Designing a nanobody against the Clp protease adapter ClpS

Target, ATP-dependent Clp protease adapter protein ClpS from Cyanophyceae: MSVETIEKRSTTRKHAPRYRVLLHNDDYNAMEYVVQTLITTVPRLSQPQAVSIMMEAHTNGFALVITCAQEHAEFYSETLKTHGLSSTIEPEE

Starting nanobody (numbered sequentially, not by an antibody scheme): QVQLVESGGGLVQPGGSLRLSCAASGFNHQYGIMNWVRQPPGKGLEWVSDIMGTGKSRTYADSVEGRFTIIRDNDKKMVYLQMTSLKTEDTAVYYCARGGPPYPTNPGGRGGLYEGQGTQVTVSS

All structures and binding outcomes here are computed predictions, which only experiments could confirm.

1. T59H replaced a small hydroxyl side chain with an imidazole ring. The starting nanobody had no reliable placement on ClpS, so Thr59 had no assignable partner. The variant was a poorer predicted binder. It also lacked a settled position, leaving no contacts to explain the loss.

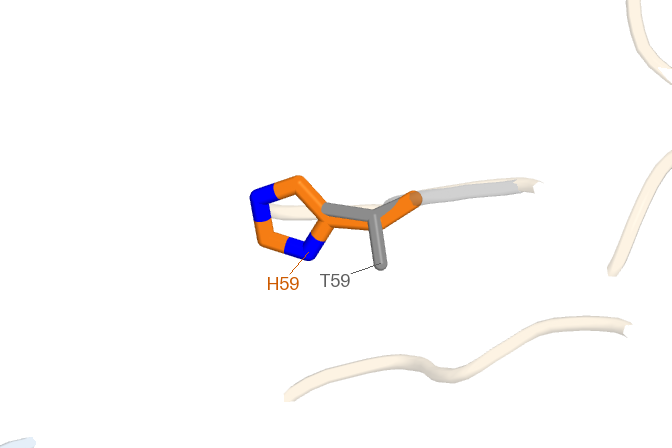
Close-up of T59H, with the old side chain gray and the new one orange; target residues are blue in these views, though none is near enough to appear here. Here and below, any dashes link polar atoms that lie close in one sampled model; the text counts only contacts that most of the models share.

2. M52R+T54I+Y103L added a positive charge and removed two hydroxyls, at binder positions with no established contacts. Together they were predicted to impair binding. The nanobody's placement stayed uncertain, and no single substitution could be blamed.

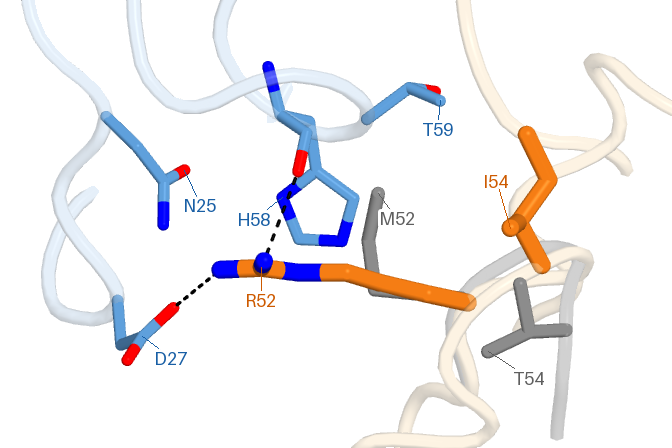
M52R+T54I, shown with target residues Asn25, Asp27, His58 and Thr59.

3. M52N+T54G+P101N shortened two side chains and removed a proline's backbone constraint, again without known partners for the old residues. The result was a predicted loss. No dependable complex emerged, so a cost from extra flexibility is only a guess.

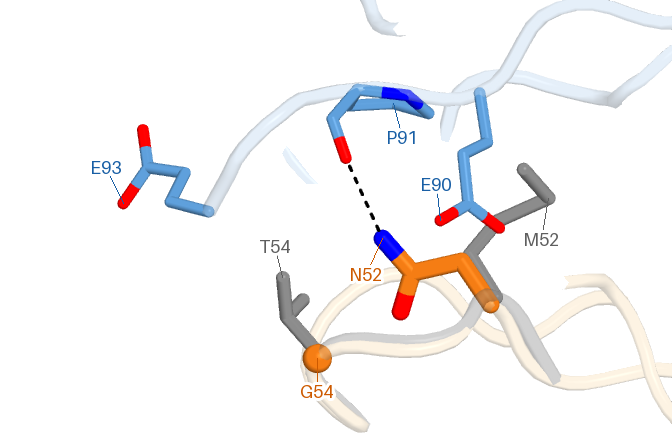
M52N+T54G, shown with target residues Glu90, Pro91 and Glu93.

4. M52H+S57Q+G100W brought in two aromatic rings and an amide, replacing residues whose contacts were undefined. By the model, this variant was less likely to bind. The added bulk produced no trustworthy placement, and the cause remained unclear.

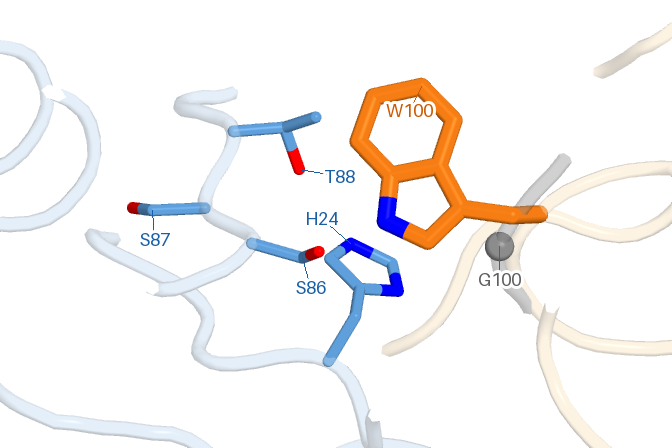
G100W, with His24, Ser86, Ser87 and Thr88 of the target.

5. S57D put a negative charge on a serine position with no assigned partner. It was predicted to impair binding. The geometry was too uncertain to tie that result to any particular charge on ClpS.

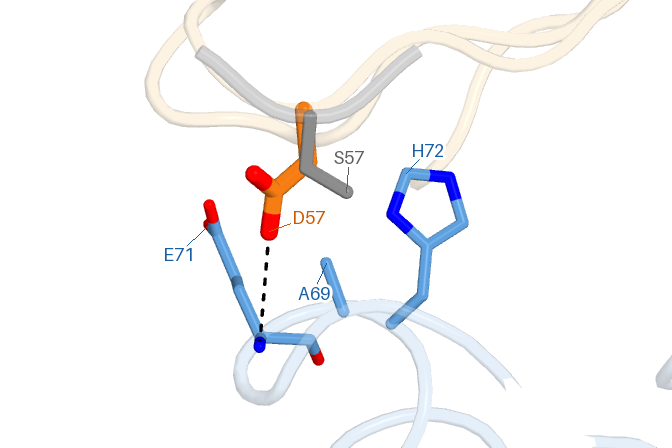
S57D, with Ala69, Glu71 and His72 of the target.

6. T59V exchanged the hydroxyl of Thr59, whose contacts were unknown, for a methyl group. Predicted binding was essentially unchanged, and the starting sequence remained the working design. The placement was still unresolved, but valine may have been tolerated better than histidine because it kept threonine's size and branching.

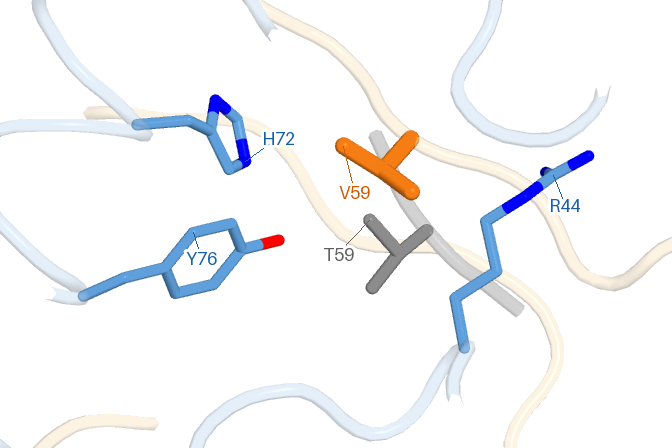
T59V, shown with target residues Arg44, His72 and Tyr76.

7. Y103L, now on its own, replaced an aromatic residue of undetermined role with an aliphatic one. This gave a poorer predicted binder, again with no credible complex to interpret. The substitution was therefore unfavorable even without its companions from trial 2.

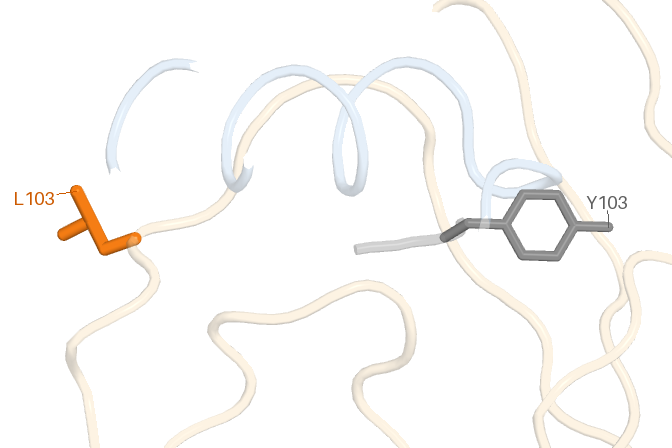
Close-up of Y103L, with no target residue near enough to draw.

8. R58H+P101S+Y103K removed an arginine, released a proline constraint and added a lysine. None of the old residues had defined contacts. The modelled interface improved, and this became the working design.

   The nanobody now took a definite position. Its His58 lightly touched target His72, Ser101 grazed target Thr40 and His83, and Lys103 had no consistent partner. Such marginal contacts suggest an indirect effect, perhaps on loop shape, and the credit cannot be divided among the substitutions.

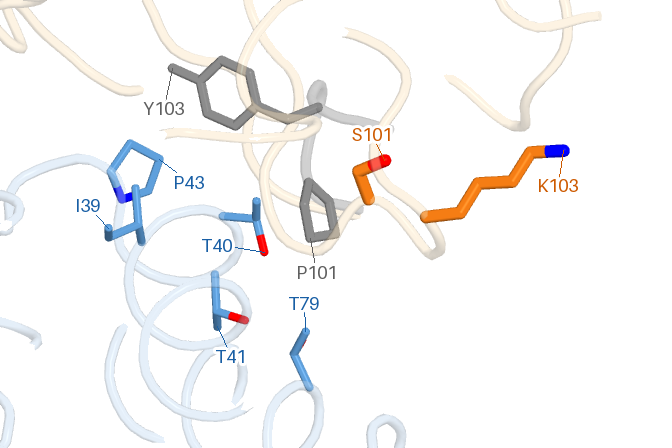
P101S+Y103K, with target residues Ile39, Thr40, Thr41, Pro43 and Thr79.

9. M52S put a small polar residue in place of a methionine that lay against target Glu71, His72 and Phe75. The predicted gain was large, and the substitution was carried forward.

   Ser52 hydrogen-bonded to Glu71 and sat against it. Binder Thr54 gained packing and a backbone hydrogen bond with the same glutamate, and binder Ile33 settled against His72, although binder Ser57 lost its hydrogen bond to Glu71. The short hydroxyl side chain probably suited the carboxylate while letting neighboring residues move closer.

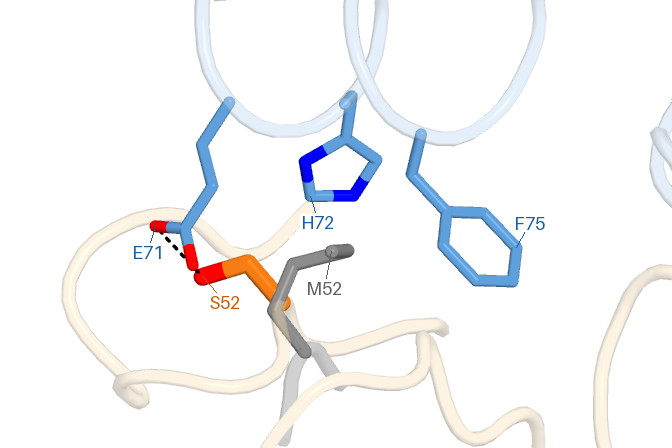
M52S, with Glu71, His72 and Phe75 of the target.

10. I33E placed a carboxylate where isoleucine rested against target His72, Phe75 and Tyr76. The modelled interface deteriorated sharply, and the nanobody lost its defined position. This aromatic patch probably needs a nonpolar partner, since burying a charge there would strip away its water with little compensation.

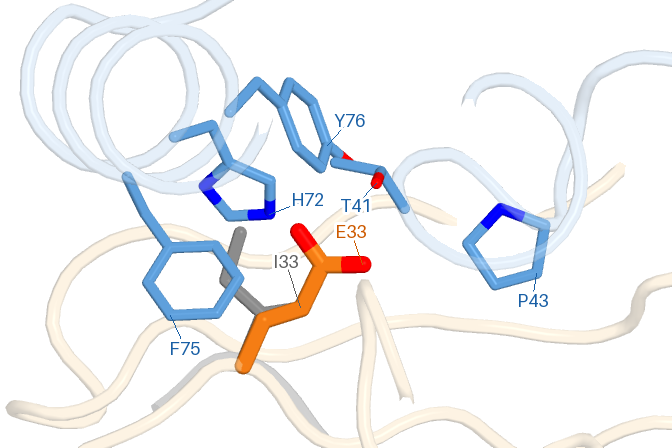
I33E, shown with target residues Thr41, Pro43, His72, Phe75 and Tyr76.

11. G100A+P102L+L113G altered the long CDR3 loop. Gly100 had shared a backbone-to-backbone hydrogen bond with target Thr40, Pro102 had brushed target His83, and Leu113 had leaned on target Ile39. The variant was a far poorer predicted binder and could not be placed reliably. Alanine may have disturbed the close backbone approach, while glycine removed a hydrophobic contact, but these effects were not separated.

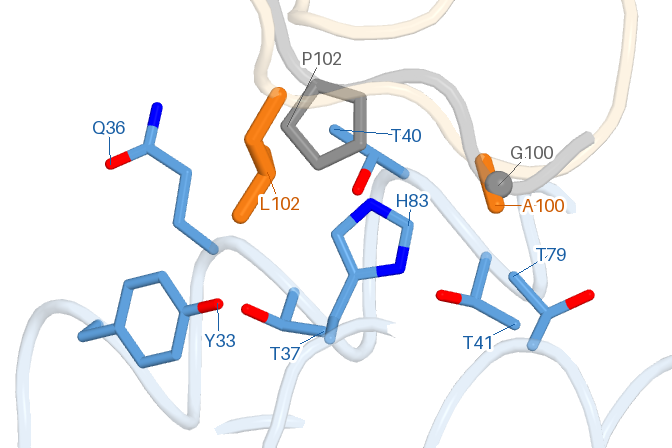
G100A+P102L, with target residues including Gln36, Thr40, Thr41 and His83.

12. S52K offered a positive charge in place of the serine hydrogen-bonded to target Glu71. A large predicted loss followed, with no settled complex. Lysine can pair with glutamate, but it was probably too long for this spot. That reading also fits serine's advantage over methionine.

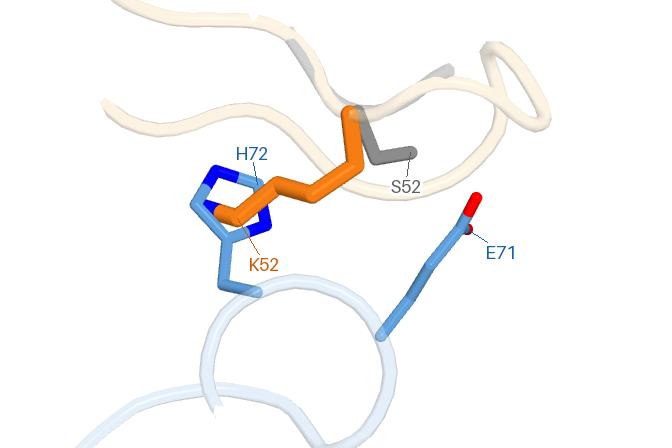
S52K, with Glu71 and His72 of the target.

13. T54S+T105L+L113D changed residues with quite different roles. Thr54 had packed against target Glu71 and hydrogen-bonded to it through backbone and side chain, Thr105 had no regular partner, and Leu113 had contacted target Ile39. By the model, the variant was much less likely to bind, and its placement became uncertain. Aspartate facing nonpolar Ile39 is a plausible cause, though it was not tested alone.

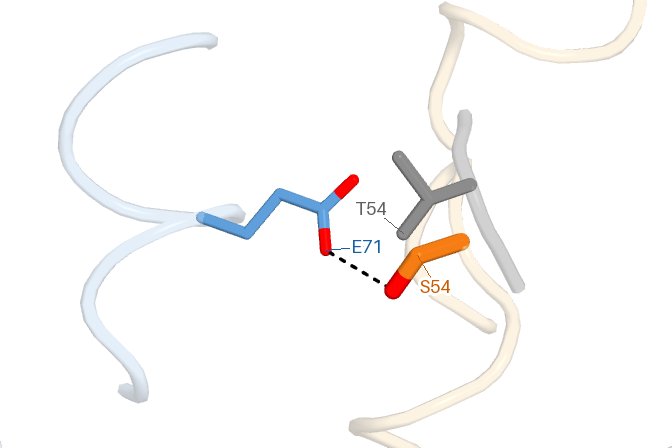
T54S, shown with target Glu71.

14. R110S+G111H+L113V replaced Arg110, which skimmed target Gln36, Gly111, which skimmed target Gln36 and Thr40, and the leucine lying on target Ile39. The modelled interface deteriorated. Ser110 and His111 made no lasting contacts, and Val113 only just reached Ile39. Valine may have been too short, although the other two substitutions could also have contributed.

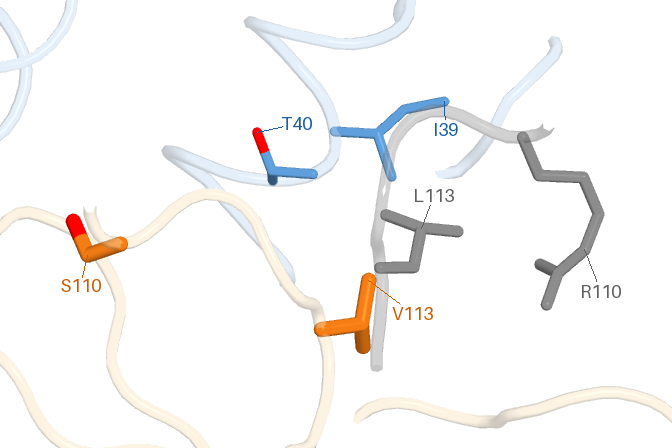
R110S+L113V, with Ile39 and Thr40 of the target.

15. G53P+T54S+H58A changed the CDR2 region. Gly53 had made glancing contact with target Glu71, Thr54 had packed and hydrogen-bonded there, and His58 had lightly touched target His72. The combination was predicted to improve binding and became the working design.

    Pro53 now rested against Glu71, Ser54 kept the backbone and side-chain hydrogen bonds without threonine's packing, and Ala58 had no persistent contact. Proline may have steadied the loop around the glutamate, but its share was not isolated. The presence of T54S here also suggests that it was not the main problem in trial 13.

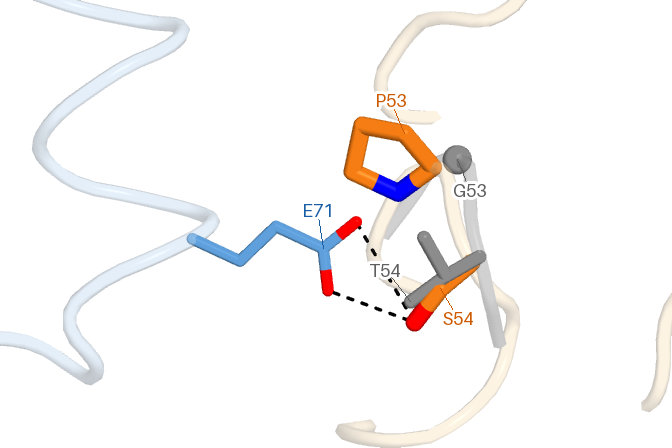
G53P+T54S, shown with target Glu71.

16. S54R introduced a long cationic side chain where serine bonded to target Glu71 through both hydroxyl and backbone. It gave a poorer predicted binder. Arg54 kept the backbone bond and packed against Glu71, as binder Lys56 now did too, but the side-chain hydrogen bond disappeared. A well-placed hydroxyl was apparently worth more than added packing or a nearby opposite charge.

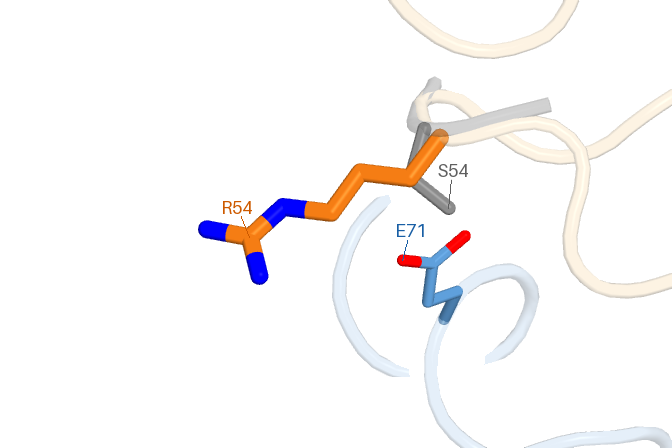
S54R, shown with target Glu71.

17. D50T+I51L+G99W replaced Asp50, which hydrogen-bonded to target His72, and Ile51, which grazed the same histidine. It also put the largest side chain on Gly99, in faint contact with target Thr40, Thr41 and Phe75. The predicted loss was large, and no reliable placement survived. Losing the aspartate's bond or crowding the surface with tryptophan could each account for it.

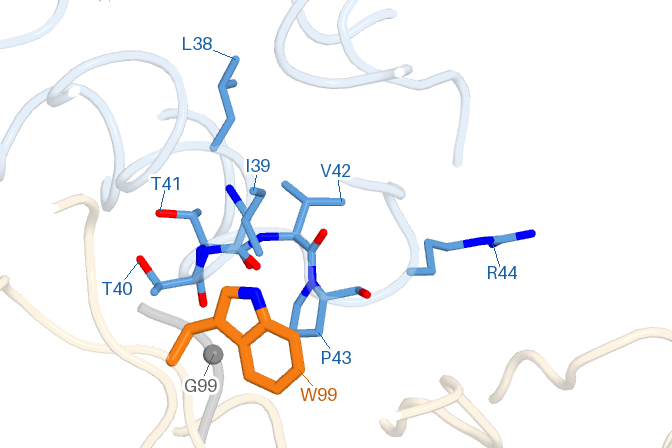
G99W, with the target stretch from Leu38 to Arg44.

18. N35R+G99L+G100H enlarged three binder residues. Asn35 had sat against target Pro43, Gly99 had lain near target Thr40, Thr41 and Phe75, and Gly100 had made the backbone bond to Thr40. The model rated this variant far less likely to bind and found no dependable position for it. There was probably too little room for the added bulk, though any of the three could have been responsible.

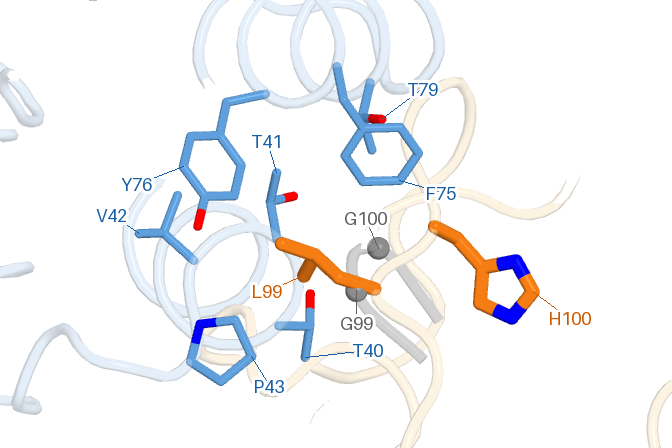
G99L+G100H, with target residues including Thr40, Thr41, Pro43 and Phe75.

19. G32M+P53N+G99H replaced Gly32, which brushed target Phe75, Pro53, which rested on target Glu71, and Gly99 beside target Thr40, Thr41 and Phe75. The modelled interface deteriorated severely, leaving no well-defined complex. Every variant that enlarged Gly99 fared this way, which suggests a tight space, although each carried other substitutions as well.

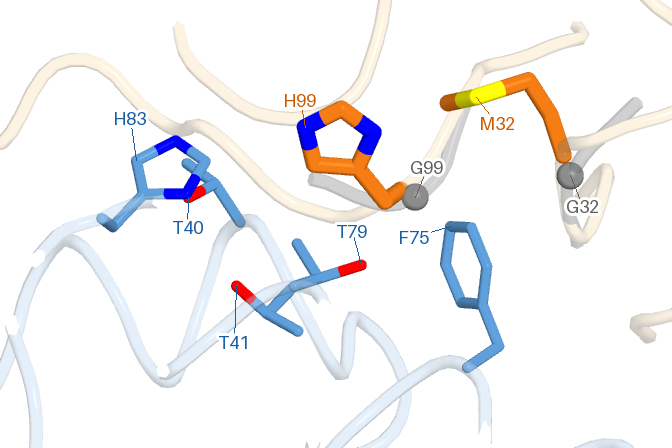
G32M+G99H, with target residues Thr40, Thr41, Phe75, Thr79 and His83.

The best design overall was the working design from trial 15, a far better predicted binder than the start. It carried M52S+G53P+T54S+R58A+P101S+Y103K, with position 58 having passed through histidine.

Final sequence: QVQLVESGGGLVQPGGSLRLSCAASGFNHQYGIMNWVRQPPGKGLEWVSDISPSGKSATYADSVEGRFTIIRDNDKKMVYLQMTSLKTEDTAVYYCARGGSPKPTNPGGRGGLYEGQGTQVTVSS

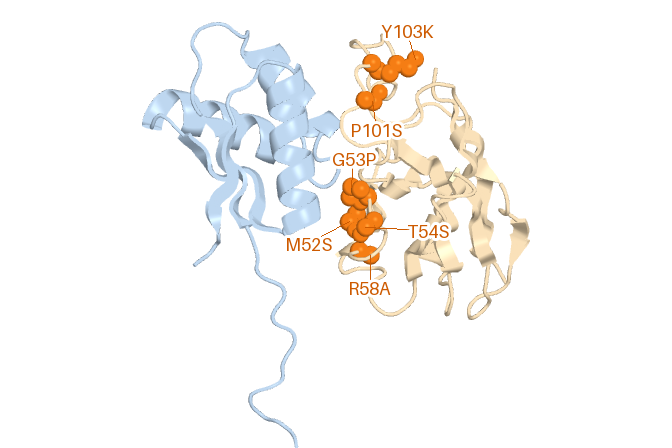
The whole final complex, with ClpS pale blue, the nanobody pale orange and side chains that differ from the start as orange spheres.

The predictions favor short hydrogen-bond donors around target Glu71. Binder Ser52 has the clearest support, joined by the backbone and hydroxyl of Ser54 and by packing from Pro53. Next to this polar site, they favor nonpolar Ile33 against target His72, Phe75 and Tyr76, with binder Asp50 hydrogen-bonding to His72.

The rest of the modelled interface follows the target from Ile39 to Arg44. Binder Gly100 bonds to the backbone of Thr40, Leu113 covers Ile39 and Pro43, Asn35 meets Pro43, and Trp47 lies against Pro43 and Arg44. Glycines at 99 and 100 and a leucine-sized hydrophobe at 113 appear preferable, though that evidence comes only from combined substitutions, and Trp47 was never varied.

The predictions argue against long positive side chains at 52 or 54, despite the neighboring glutamate, and against a negative charge at 33. More tentatively, they disfavor bulk at 99 and 100 and a small or charged residue at 113.